# Reading a nanobody interface through its mutants

A surface that mixes greasy side chains with charged ones poses an awkward problem: a binder has to cover the hydrocarbon without stripping water from charges and backbone groups that it cannot pair. This site on a DUF4406 domain-containing protein is such a surface, assembled from helices, strands and loops. The structures and binding effects below are all computer predictions rather than measurements, and they may be mistaken.

Target sequence: MSKTIFISQPMGGLSDEQVLQERTAAISKAKALLGEDVAPLETFFDDFGPAAKPLDYLARSIEFLAKADVAIFAPGWKNARGCRIEHQCAEDYGIPVMEV

Starting nanobody: QVQLQESGGGLVQPGGSLRLSCAASGFTISVAIMSWVRQAPGEGREWVSGILVNFDKTDYADSVKGRFTIARDNVKNTLYLLMDSLKSDDTAVYYCAKSRTFIPDGSIDDIDSWGQGTQVTVSS

Co-folded model of the target and the binder:
């Protein structure tokens, strides 16, 4: 079975195209380091309703983090609130962390 | 609580081999990031090797690459360092460590738990 990776990446101020480009780059680097057989968890959420808040997205993101075999933190993660929270969760709850 | 207990150190001649063990308790090494770190007399601590255990992803300092092998036994919850072709420069206290983050070029800044150390002495 493929091992799963969780991608934590900054999104603020970026277009969807830029976010997906940075996600692809993080996945490529993770595969170069960990093997081509890793499976990224699908964390580009597009099914929230119009009443959703940023915290709703973060809560869903943390549900996926709990399923990960390793959490990958993309460049710039320290400047993004959601990434910092995910990083702390991974460390405190025993999900291995890799920074790329 | 996390505990790490090293064993297997001793006196060995140059060119010899040694296997260090690190018994872990308070956590499961199979989902951990584990390291070996050494401190030679009068020197700072030097990262030697690390493993992202659930991916079997290992890394080594250039000074030991090709001579040392990091390994583990998940059933015994034990980390190993297999040391071959030992040199006098390898004389140090060797520490087992648990890391928060796997960093490809190694770092001791992310270590959150240390063992007590085991002495390895390589003398002619």
């Amino acid at each position: 079975m493929s091992k799963t990776i969780f991608i934590s990446q900054p999104m603020g101020g970026l277009s969807d195209e830029q976010v997906l480009q940075e996600r692809t780059a993080a996945i490529s680097k993770a595969k170069a380091l960990l093997g081509e057989d890793v499976a990224p968890l699908e964390t580009f959420f597009d099914d929230f309703g119009p009443a959703a808040k940023p915290l709703d997205y973060l809560a869903r993101s943390i549900e996926f983090l709990a399923k990960a075999d390793v959490a990958i933190f993309a460049p710039g993660w320290k400047n993004a609130r959601g990434c910092r929270i995910e990083h702390q969760c991974a460390e405190d709850y025993g999900i291995p962390v890799m920074e790329v | 609580q996390v505990q790490l207990q090293e064993s297997g150190g001793g006196l060995v001649q140059p060119g010899g081999s040694l296997r260090l063990s690190c018994a872990a308790s308070g956590f499961t090494i199979s989902v951990a990031i584990m390291s070996w770190v050494r401190q030679a007399p009068g020197e700072g601590r030097e990262w030697v090797s690390g493993i992202l255990v659930n991916f079997d992803k290992t890394d080594y300092a250039d000074s030991v690459k090709g001579r040392f092998t990091i390994a583990r036994d998940n059933v015994k919850n034990t980390l190993y360092l297999l040391m071959d072709s030992l040199k006098s420069d390898d004389t140090a206290v060797y520490y087992c460590a648990k890391s928060r983050t796997f960093i490809p070029d190694g770092s001791i800044d992310d270590i959150d738990s240390w063992g007590q150390g085991t002495q390895v002495t390589v003398s002619s």

Residues are numbered sequentially along each chain, not by an antibody scheme, and belong to the nanobody unless marked as the target's. Positions 52 to 57 lie in the CDR2 binding loop, and 100 to 110 in CDR3. Each mutant was made from the baseline, meaning the best design up to that point, and compared with it.

## Mutant 1

Ile33 to Leu, in CDR1, came with Phe55 to Met. Ile33 had rested on target Pro96, and Phe55 on target Lys3, Leu34, Asp69 and Val70.

Predicted affinity was far lower, and no reliable pose emerged. Trading a rigid ring for a flexible chain may have loosened the fit, but either change could have been responsible.

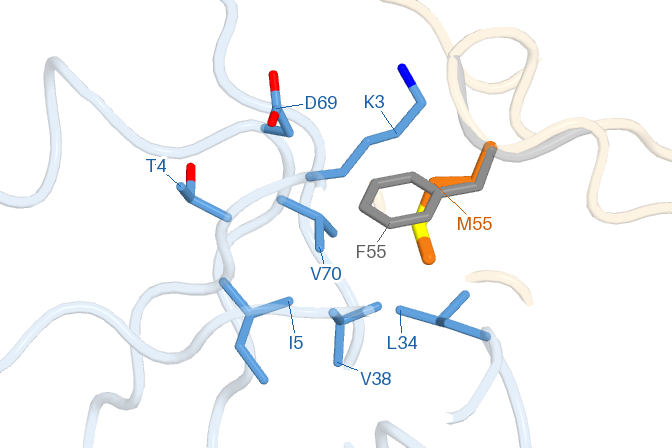
Phe55 to Met, overlaid on the earlier pose near target Lys3, Leu34 and Val70, with the old side chain gray, the new one orange and target residues blue. Only one of the repeated predictions is pictured each time, with dashes for its possible hydrogen bonds; the text goes by what most predictions agree on, which may be fewer bonds.

## Mutant 2

Asn54 to Arg replaced a residue that hydrogen-bonded to the backbone of target Asp69 and, through its own backbone, to target Lys3.

This mutant was predicted to bind far worse and could not be placed with confidence. A short amide probably suited this spot better than a long, charged chain.

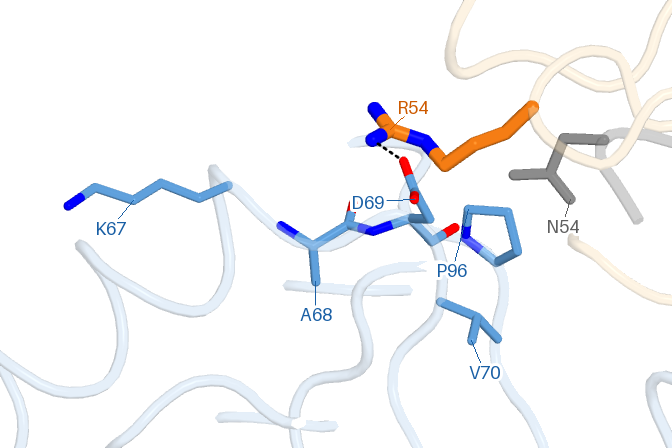
Asn54 to Arg, with target Asp69, Val70 and Pro96.

## Mutant 3

Ile103 to Val and Asp110 to Lys altered two residues with no lasting target contact.

The pair was predicted to improve binding and became the baseline. Lys110 formed a salt bridge with target Glu91, while Val103 remained unengaged. Asn54 added contacts with target Lys3 but lost its bond to target Asp69. Reversing a charge near an acidic helix was the likelier cause, although neither change was tested alone.

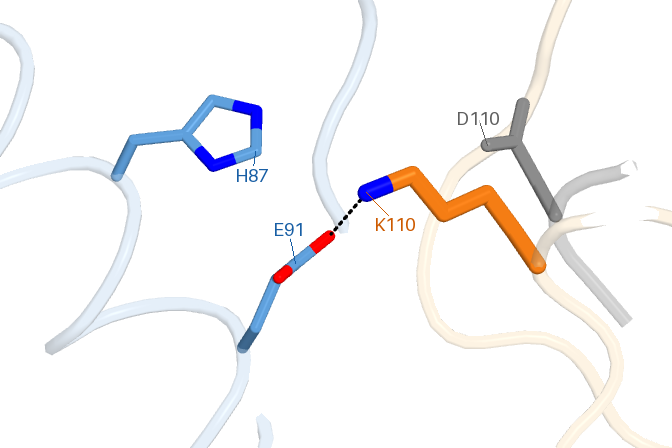
Asp110 to Lys, with target His87 and Glu91.

## Mutant 4

Lys57 to Phe changed a side chain lying against target Leu33 and Leu34.

Predicted affinity was far higher, and Phe57 was carried forward. The ring kept both leucines and also reached target Met98, presumably covering this greasy patch better than lysine and without a charge to keep solvated. Phe102 gained a backbone hydrogen bond with target Glu99, Asn54 returned to its original contacts, and Leu52 left target Pro96.

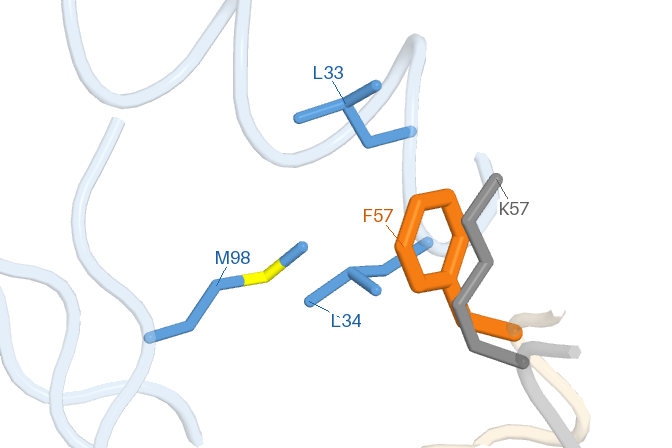
Lys57 to Phe, with target Leu33, Leu34 and Met98.

## Mutant 5

Asp109 to Pro affected a position with no consistent partner on the target.

The change was predicted to impair binding and was dropped. Proline found no partner either, and Asn54 traded its bond to target Asp69 for packing on target Lys3. The contacts explained little, though proline may have restricted the loop unfavorably.

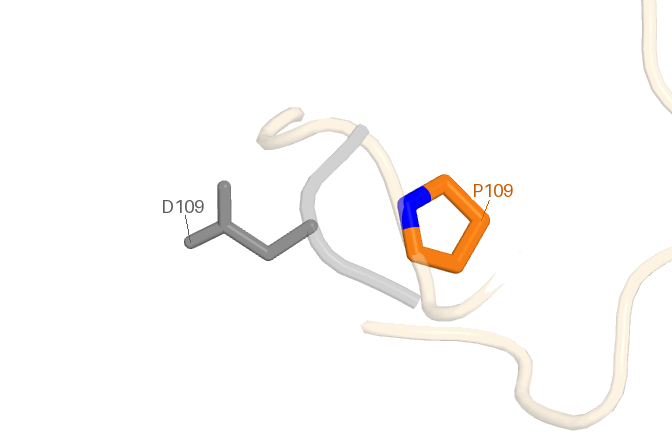
Asp109 to Pro, with no target residue near enough to show.

## Mutant 6

Pro104 to Leu was combined with Asp105 to Gly. Pro104 had leaned on target Glu99, whereas Asp105 had no stable contact.

The mutant was predicted to bind more tightly and became the baseline. Leu104 made a backbone-to-backbone hydrogen bond with target Glu99, and Gly105 stayed free. Proline lacks a backbone NH, so replacing it may have extended the pairing with the target strand. Glycine's flexibility or the removal of an acid could also have helped.

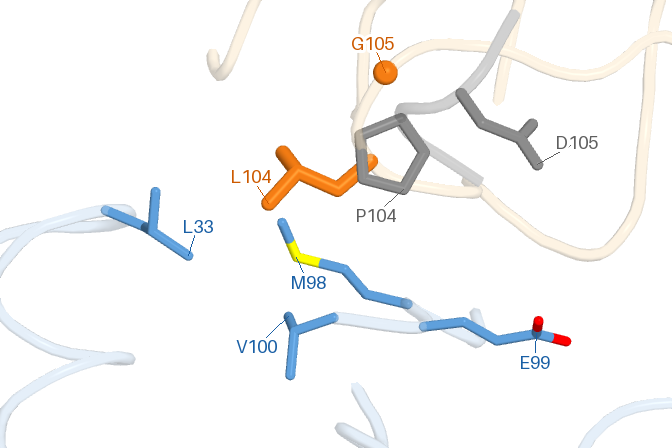
Pro104 to Leu and Asp105 to Gly, with target Leu33, Met98 and Glu99.

## Mutant 7

Asn54 to Arg was paired with Phe57 to Leu. Asn54 had bonded to target Lys3 and Asp69, and Phe57 had covered target Leu33, Leu34 and Met98.

Predicted affinity was much lower. Arg54 formed a salt bridge with target Asp69, but Leu57 missed target Leu33, and Leu104 lost its backbone bond. A new ion pair apparently could not offset the other effects of the two changes.

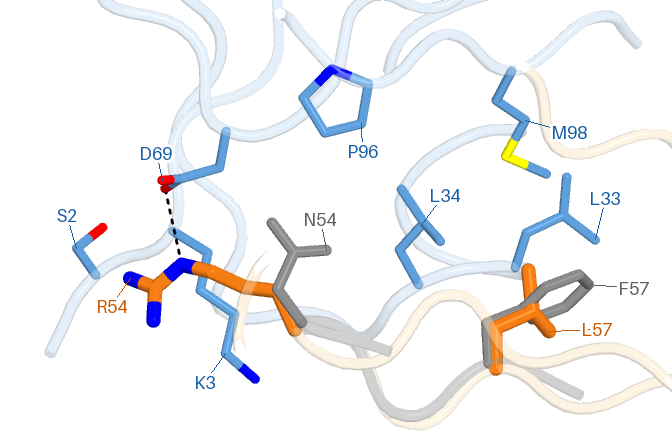
Asn54 to Arg and Phe57 to Leu, with target Lys3, Leu33, Leu34, Asp69 and Met98.

## Mutant 8

Phe55 to Ile and Phe57 to Ser replaced both CDR2 rings. Phe55 had sat among target Lys3, Ile5, Leu34, Val38, Asp69 and Val70, and Phe57 on the neighboring leucine and methionine patch.

Together they were predicted to diminish binding greatly, leaving no trustworthy pose. Losing so much hydrophobic surface was the probable reason.

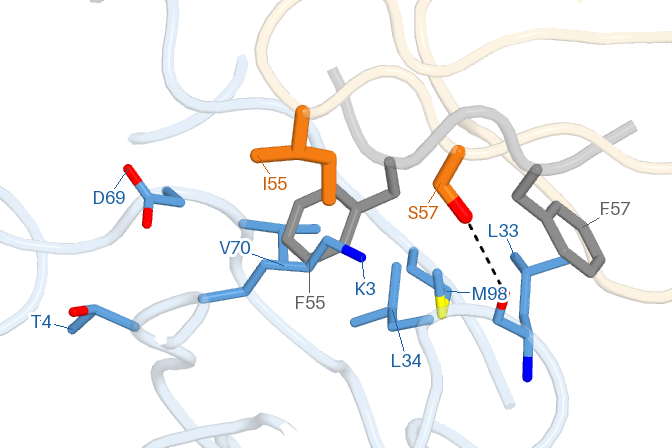
Phe55 to Ile and Phe57 to Ser, with target Leu33, Leu34, Val70 and Met98.

## Mutant 9

Phe55 to Trp enlarged the ring beside target Leu34 and Val70, while Lys110 to Arg changed the partner of target Glu91.

The mutant was predicted to bind far more weakly. Trp55 kept every neighbor and added target Thr4. Arg110 switched to target Glu99 and came near the like charge of target Lys78, and Asn54 lost its bond to target Asp69. Crowding by the larger ring, charge repulsion or both could have been to blame.

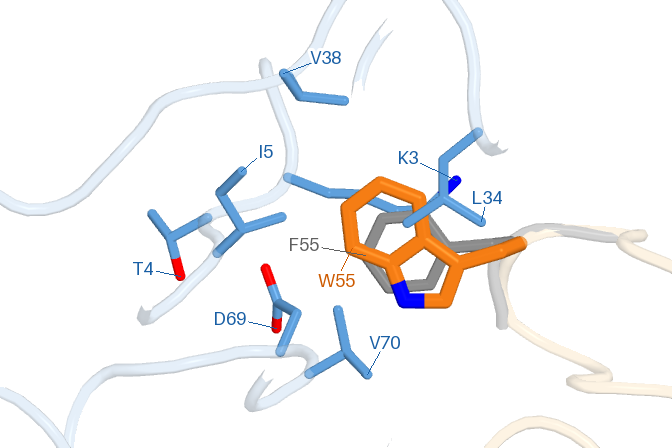
Phe55 to Trp, with target Thr4, Ile5, Leu34 and Val70.

## Mutant 10

Phe55 to Ile, in the same hydrophobic cluster, came with Phe102 to Val. The backbone of Phe102 had paired with target Val97 and Glu99.

Predicted affinity was again far lower. Val102 preserved that pairing, but Ile55 no longer reached target Ile5, Val38 or Asp69, and Asn54 and Arg100 each lost a backbone bond. This suggested an underfilled site at 55, without ruling out a cost from valine.

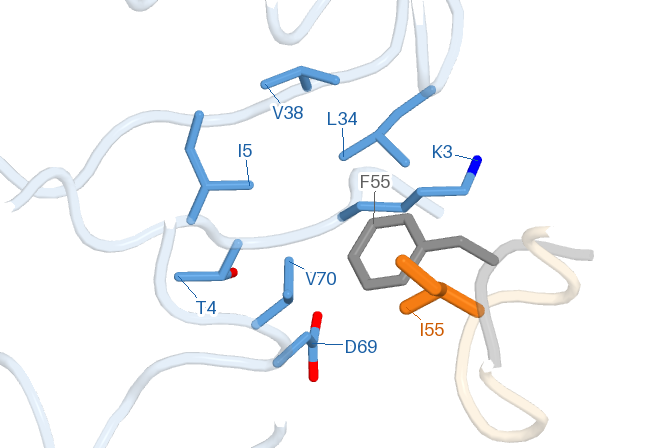
Phe55 to Ile, with target Ile5, Leu34, Val38 and Val70.

## Mutant 11

Phe57 to Val, over the leucine patch, accompanied Arg100 to Thr. Arg100 had touched target Glu91, formed a salt bridge with target Asp92 and paired its backbone with target Val97.

The combination was predicted to impair binding severely. Val57 reached only target Leu34, Thr100 kept everything except the salt bridge, and Asn54 and Leu104 each lost a hydrogen bond. Reduced coverage and the missing charge were both plausible causes.

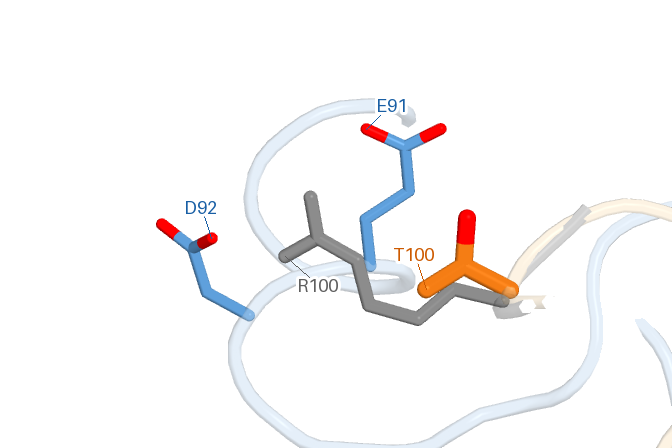
Arg100 to Thr, with target Glu91 and Asp92.

## Mutant 12

Phe57 to Leu and Arg100 to Ser changed the same two residues, which had faced the leucine patch and target Asp92 respectively.

This mutant was predicted to bind worse, though less drastically than the previous one. Ser100 also lacked the salt bridge, and Asn54 and Phe102 each lost a hydrogen bond, but Leu57 held both target Leu34 and Met98. Leucine may have stood in for the ring better than valine did.

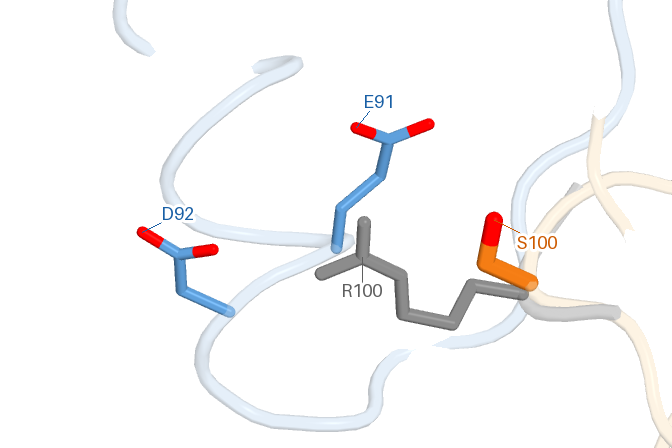
Arg100 to Ser, with target Glu91 and Asp92.

## Mutant 13

Phe57 to Asn was joined by Val103 to Ile. Phe57 had spanned target Leu33, Leu34 and Met98, while Val103 only grazed target Glu99.

The pair was predicted to bind much more weakly. Asn57 hydrogen-bonded to the backbone of target Leu33 and touched target Leu34, but gave up target Met98. Ile103 settled against target Glu99, and Leu104 lost its backbone bond. A polar contact seemed a poor substitute for hydrophobic cover.

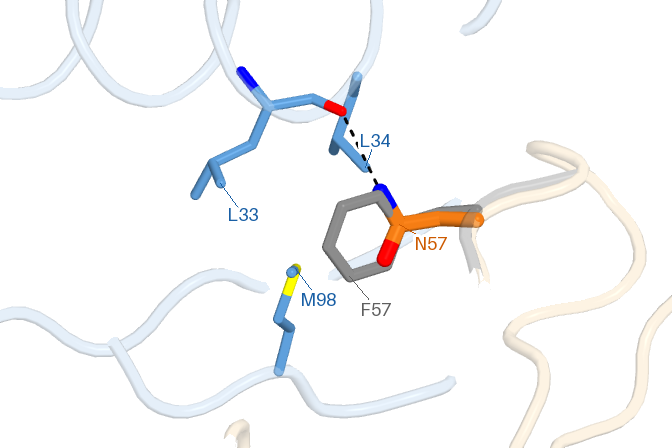
Phe57 to Asn, with target Leu33, Leu34 and Met98.

## Mutant 14

Ile108 to Gly and Asp109 to Pro involved two residues without persistent target contacts.

Predicted affinity was lower. Neither new residue engaged the target, and Asn54 lost its bond to target Asp69, as it had with Pro109 alone. An indirect effect on loop shape was possible, but the contacts did not establish one.

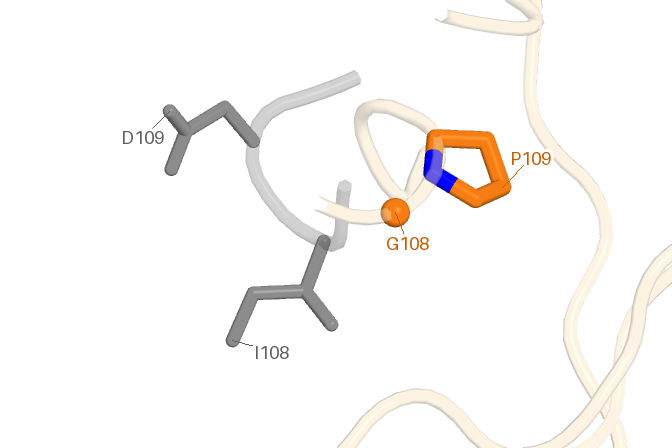
Ile108 to Gly and Asp109 to Pro, with the old binder overlaid on the new pose and no target residue close enough to draw.

## Mutant 15

Phe57 to Lys restored the starting residue over the leucine patch, alongside Thr101 to Tyr. Thr101 had hydrogen-bonded to target Glu91 and nestled against target Val97 and Glu99.

These changes were predicted to diminish binding sharply. Lys57 lost target Met98. Tyr101 still bonded to target Glu91 and reached target His87, but the Lys110 salt bridge and the backbone bonds of Arg100 and Leu104 disappeared. Given mutant 4, losing Phe57 probably explained much of the drop, and tyrosine's bulk may have added to it.

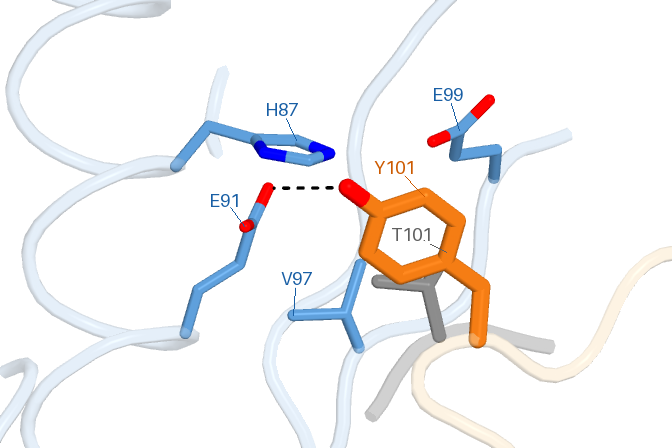
Thr101 to Tyr, with target His87, Glu91, Val97 and Glu99.

## Mutant 16

Thr101 to Leu, on its own, replaced the side chain bonded to target Glu91.

The mutant was predicted to bind worse. Leu101 still lay against target Val97 and Glu99 but made no hydrogen bond, and new contacts from Phe102 and Leu104 to target Met98 did not compensate. A small hydroxyl-bearing residue likely suited the neighboring acid better.

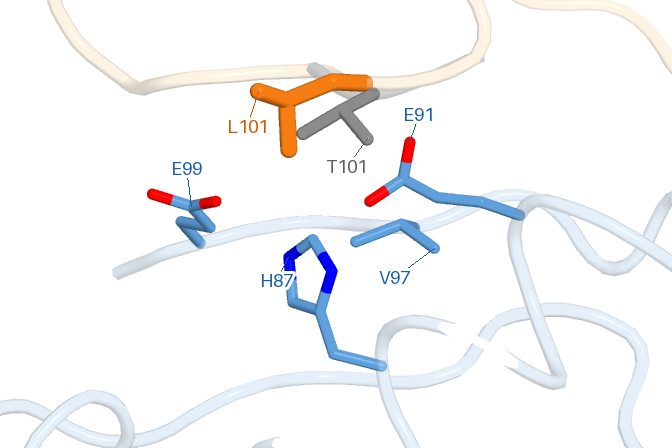
Thr101 to Leu, with target Glu91, Val97 and Glu99.

## Mutant 17

Val103 to Ile added one carbon to a side chain that just brushed target Glu99.

Predicted affinity was essentially unchanged, so the baseline kept valine. Ile103 made fuller contact with target Glu99, and Phe102 touched target Met98, to no evident benefit. This pointed to Asn57 as the main liability in mutant 13.

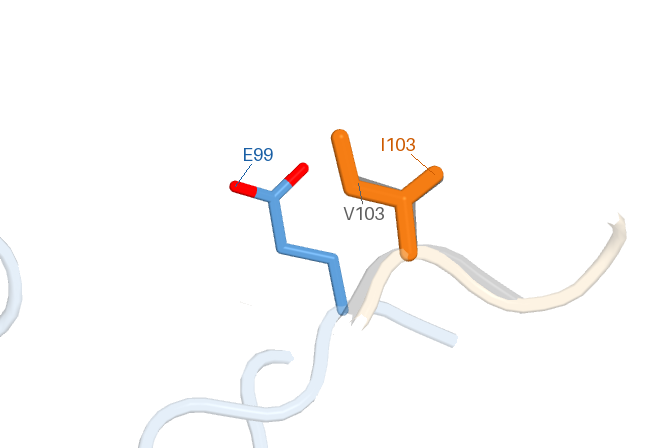
Val103 to Ile, with target Glu99.

## Mutant 18

Phe102 to Asp changed a residue whose backbone paired with target Val97 and Glu99.

It was predicted to bind far worse, with no dependable pose. Aspartate forms strands poorly and would have brought a negative charge near target Met98 and Glu99, so it may have undermined the backbone pairing.

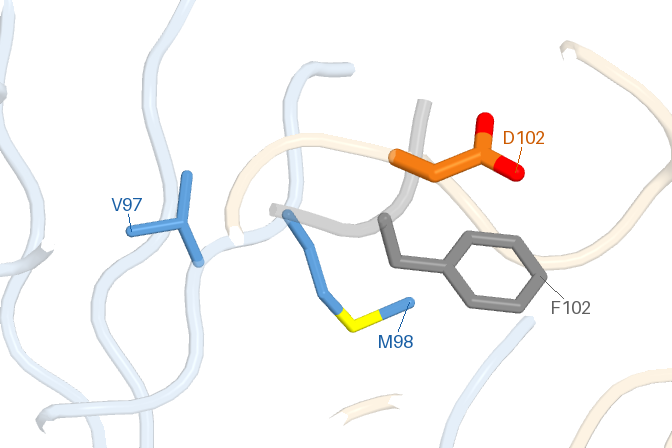
Phe102 to Asp, with target Val97 and Met98.

## What this target wants from a binder

The best design overall was mutant 6, which was predicted to bind far better than the start. It carried Lys57 to Phe, Ile103 to Val, Pro104 to Leu, Asp105 to Gly and Asp110 to Lys, and its interface was modelled with confidence.

Final sequence: QVQLQESGGGLVQPGGSLRLSCAASGFTISVAIMSWVRQAPGEGREWVSGILVNFDFTDYADSVKGRFTIARDNVKNTLYLLMDSLKSDDTAVYYCAKSRTFVLGGSIDKIDSWGQGTQVTVSS

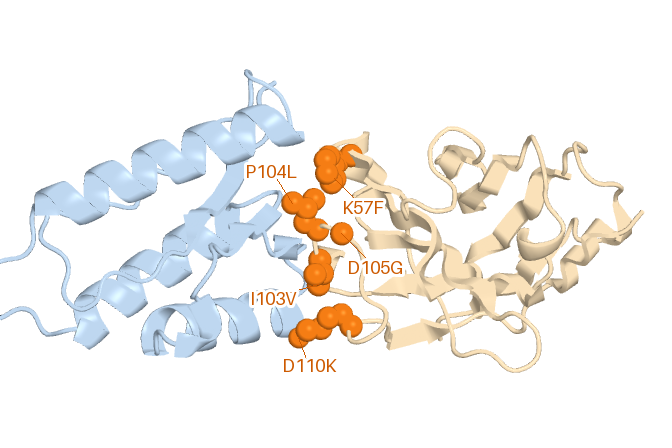
The whole final complex, with the target pale blue, the binder pale orange and side chains that differ from the start as orange spheres.

In CDR2, the predictions favored two phenylalanines: Phe55 among target Ile5, Leu34, Val38 and Val70, and Phe57 across target Leu33, Leu34 and Met98. The evidence was cleaner for 57, since 55 was never changed alone. Beside them, compact Asn54 was preferred to arginine.

In CDR3, they favored a backbone able to pair with target Val97 and Glu99 through positions 100, 102 and 104. Arg100 and Lys110 supplied positive charge for target Asp92 and Glu91, and Thr101 offered target Glu91 a hydroxyl. Position 103 accepted either valine or isoleucine.

The predictions argued against smaller or polar residues at 57, resizing the ring at 55, bulk at 101, an acid at 102, and proline at 109 and probably 104. An extra contact was no guarantee of higher predicted affinity, particularly when it came at the expense of hydrophobic cover or backbone pairing.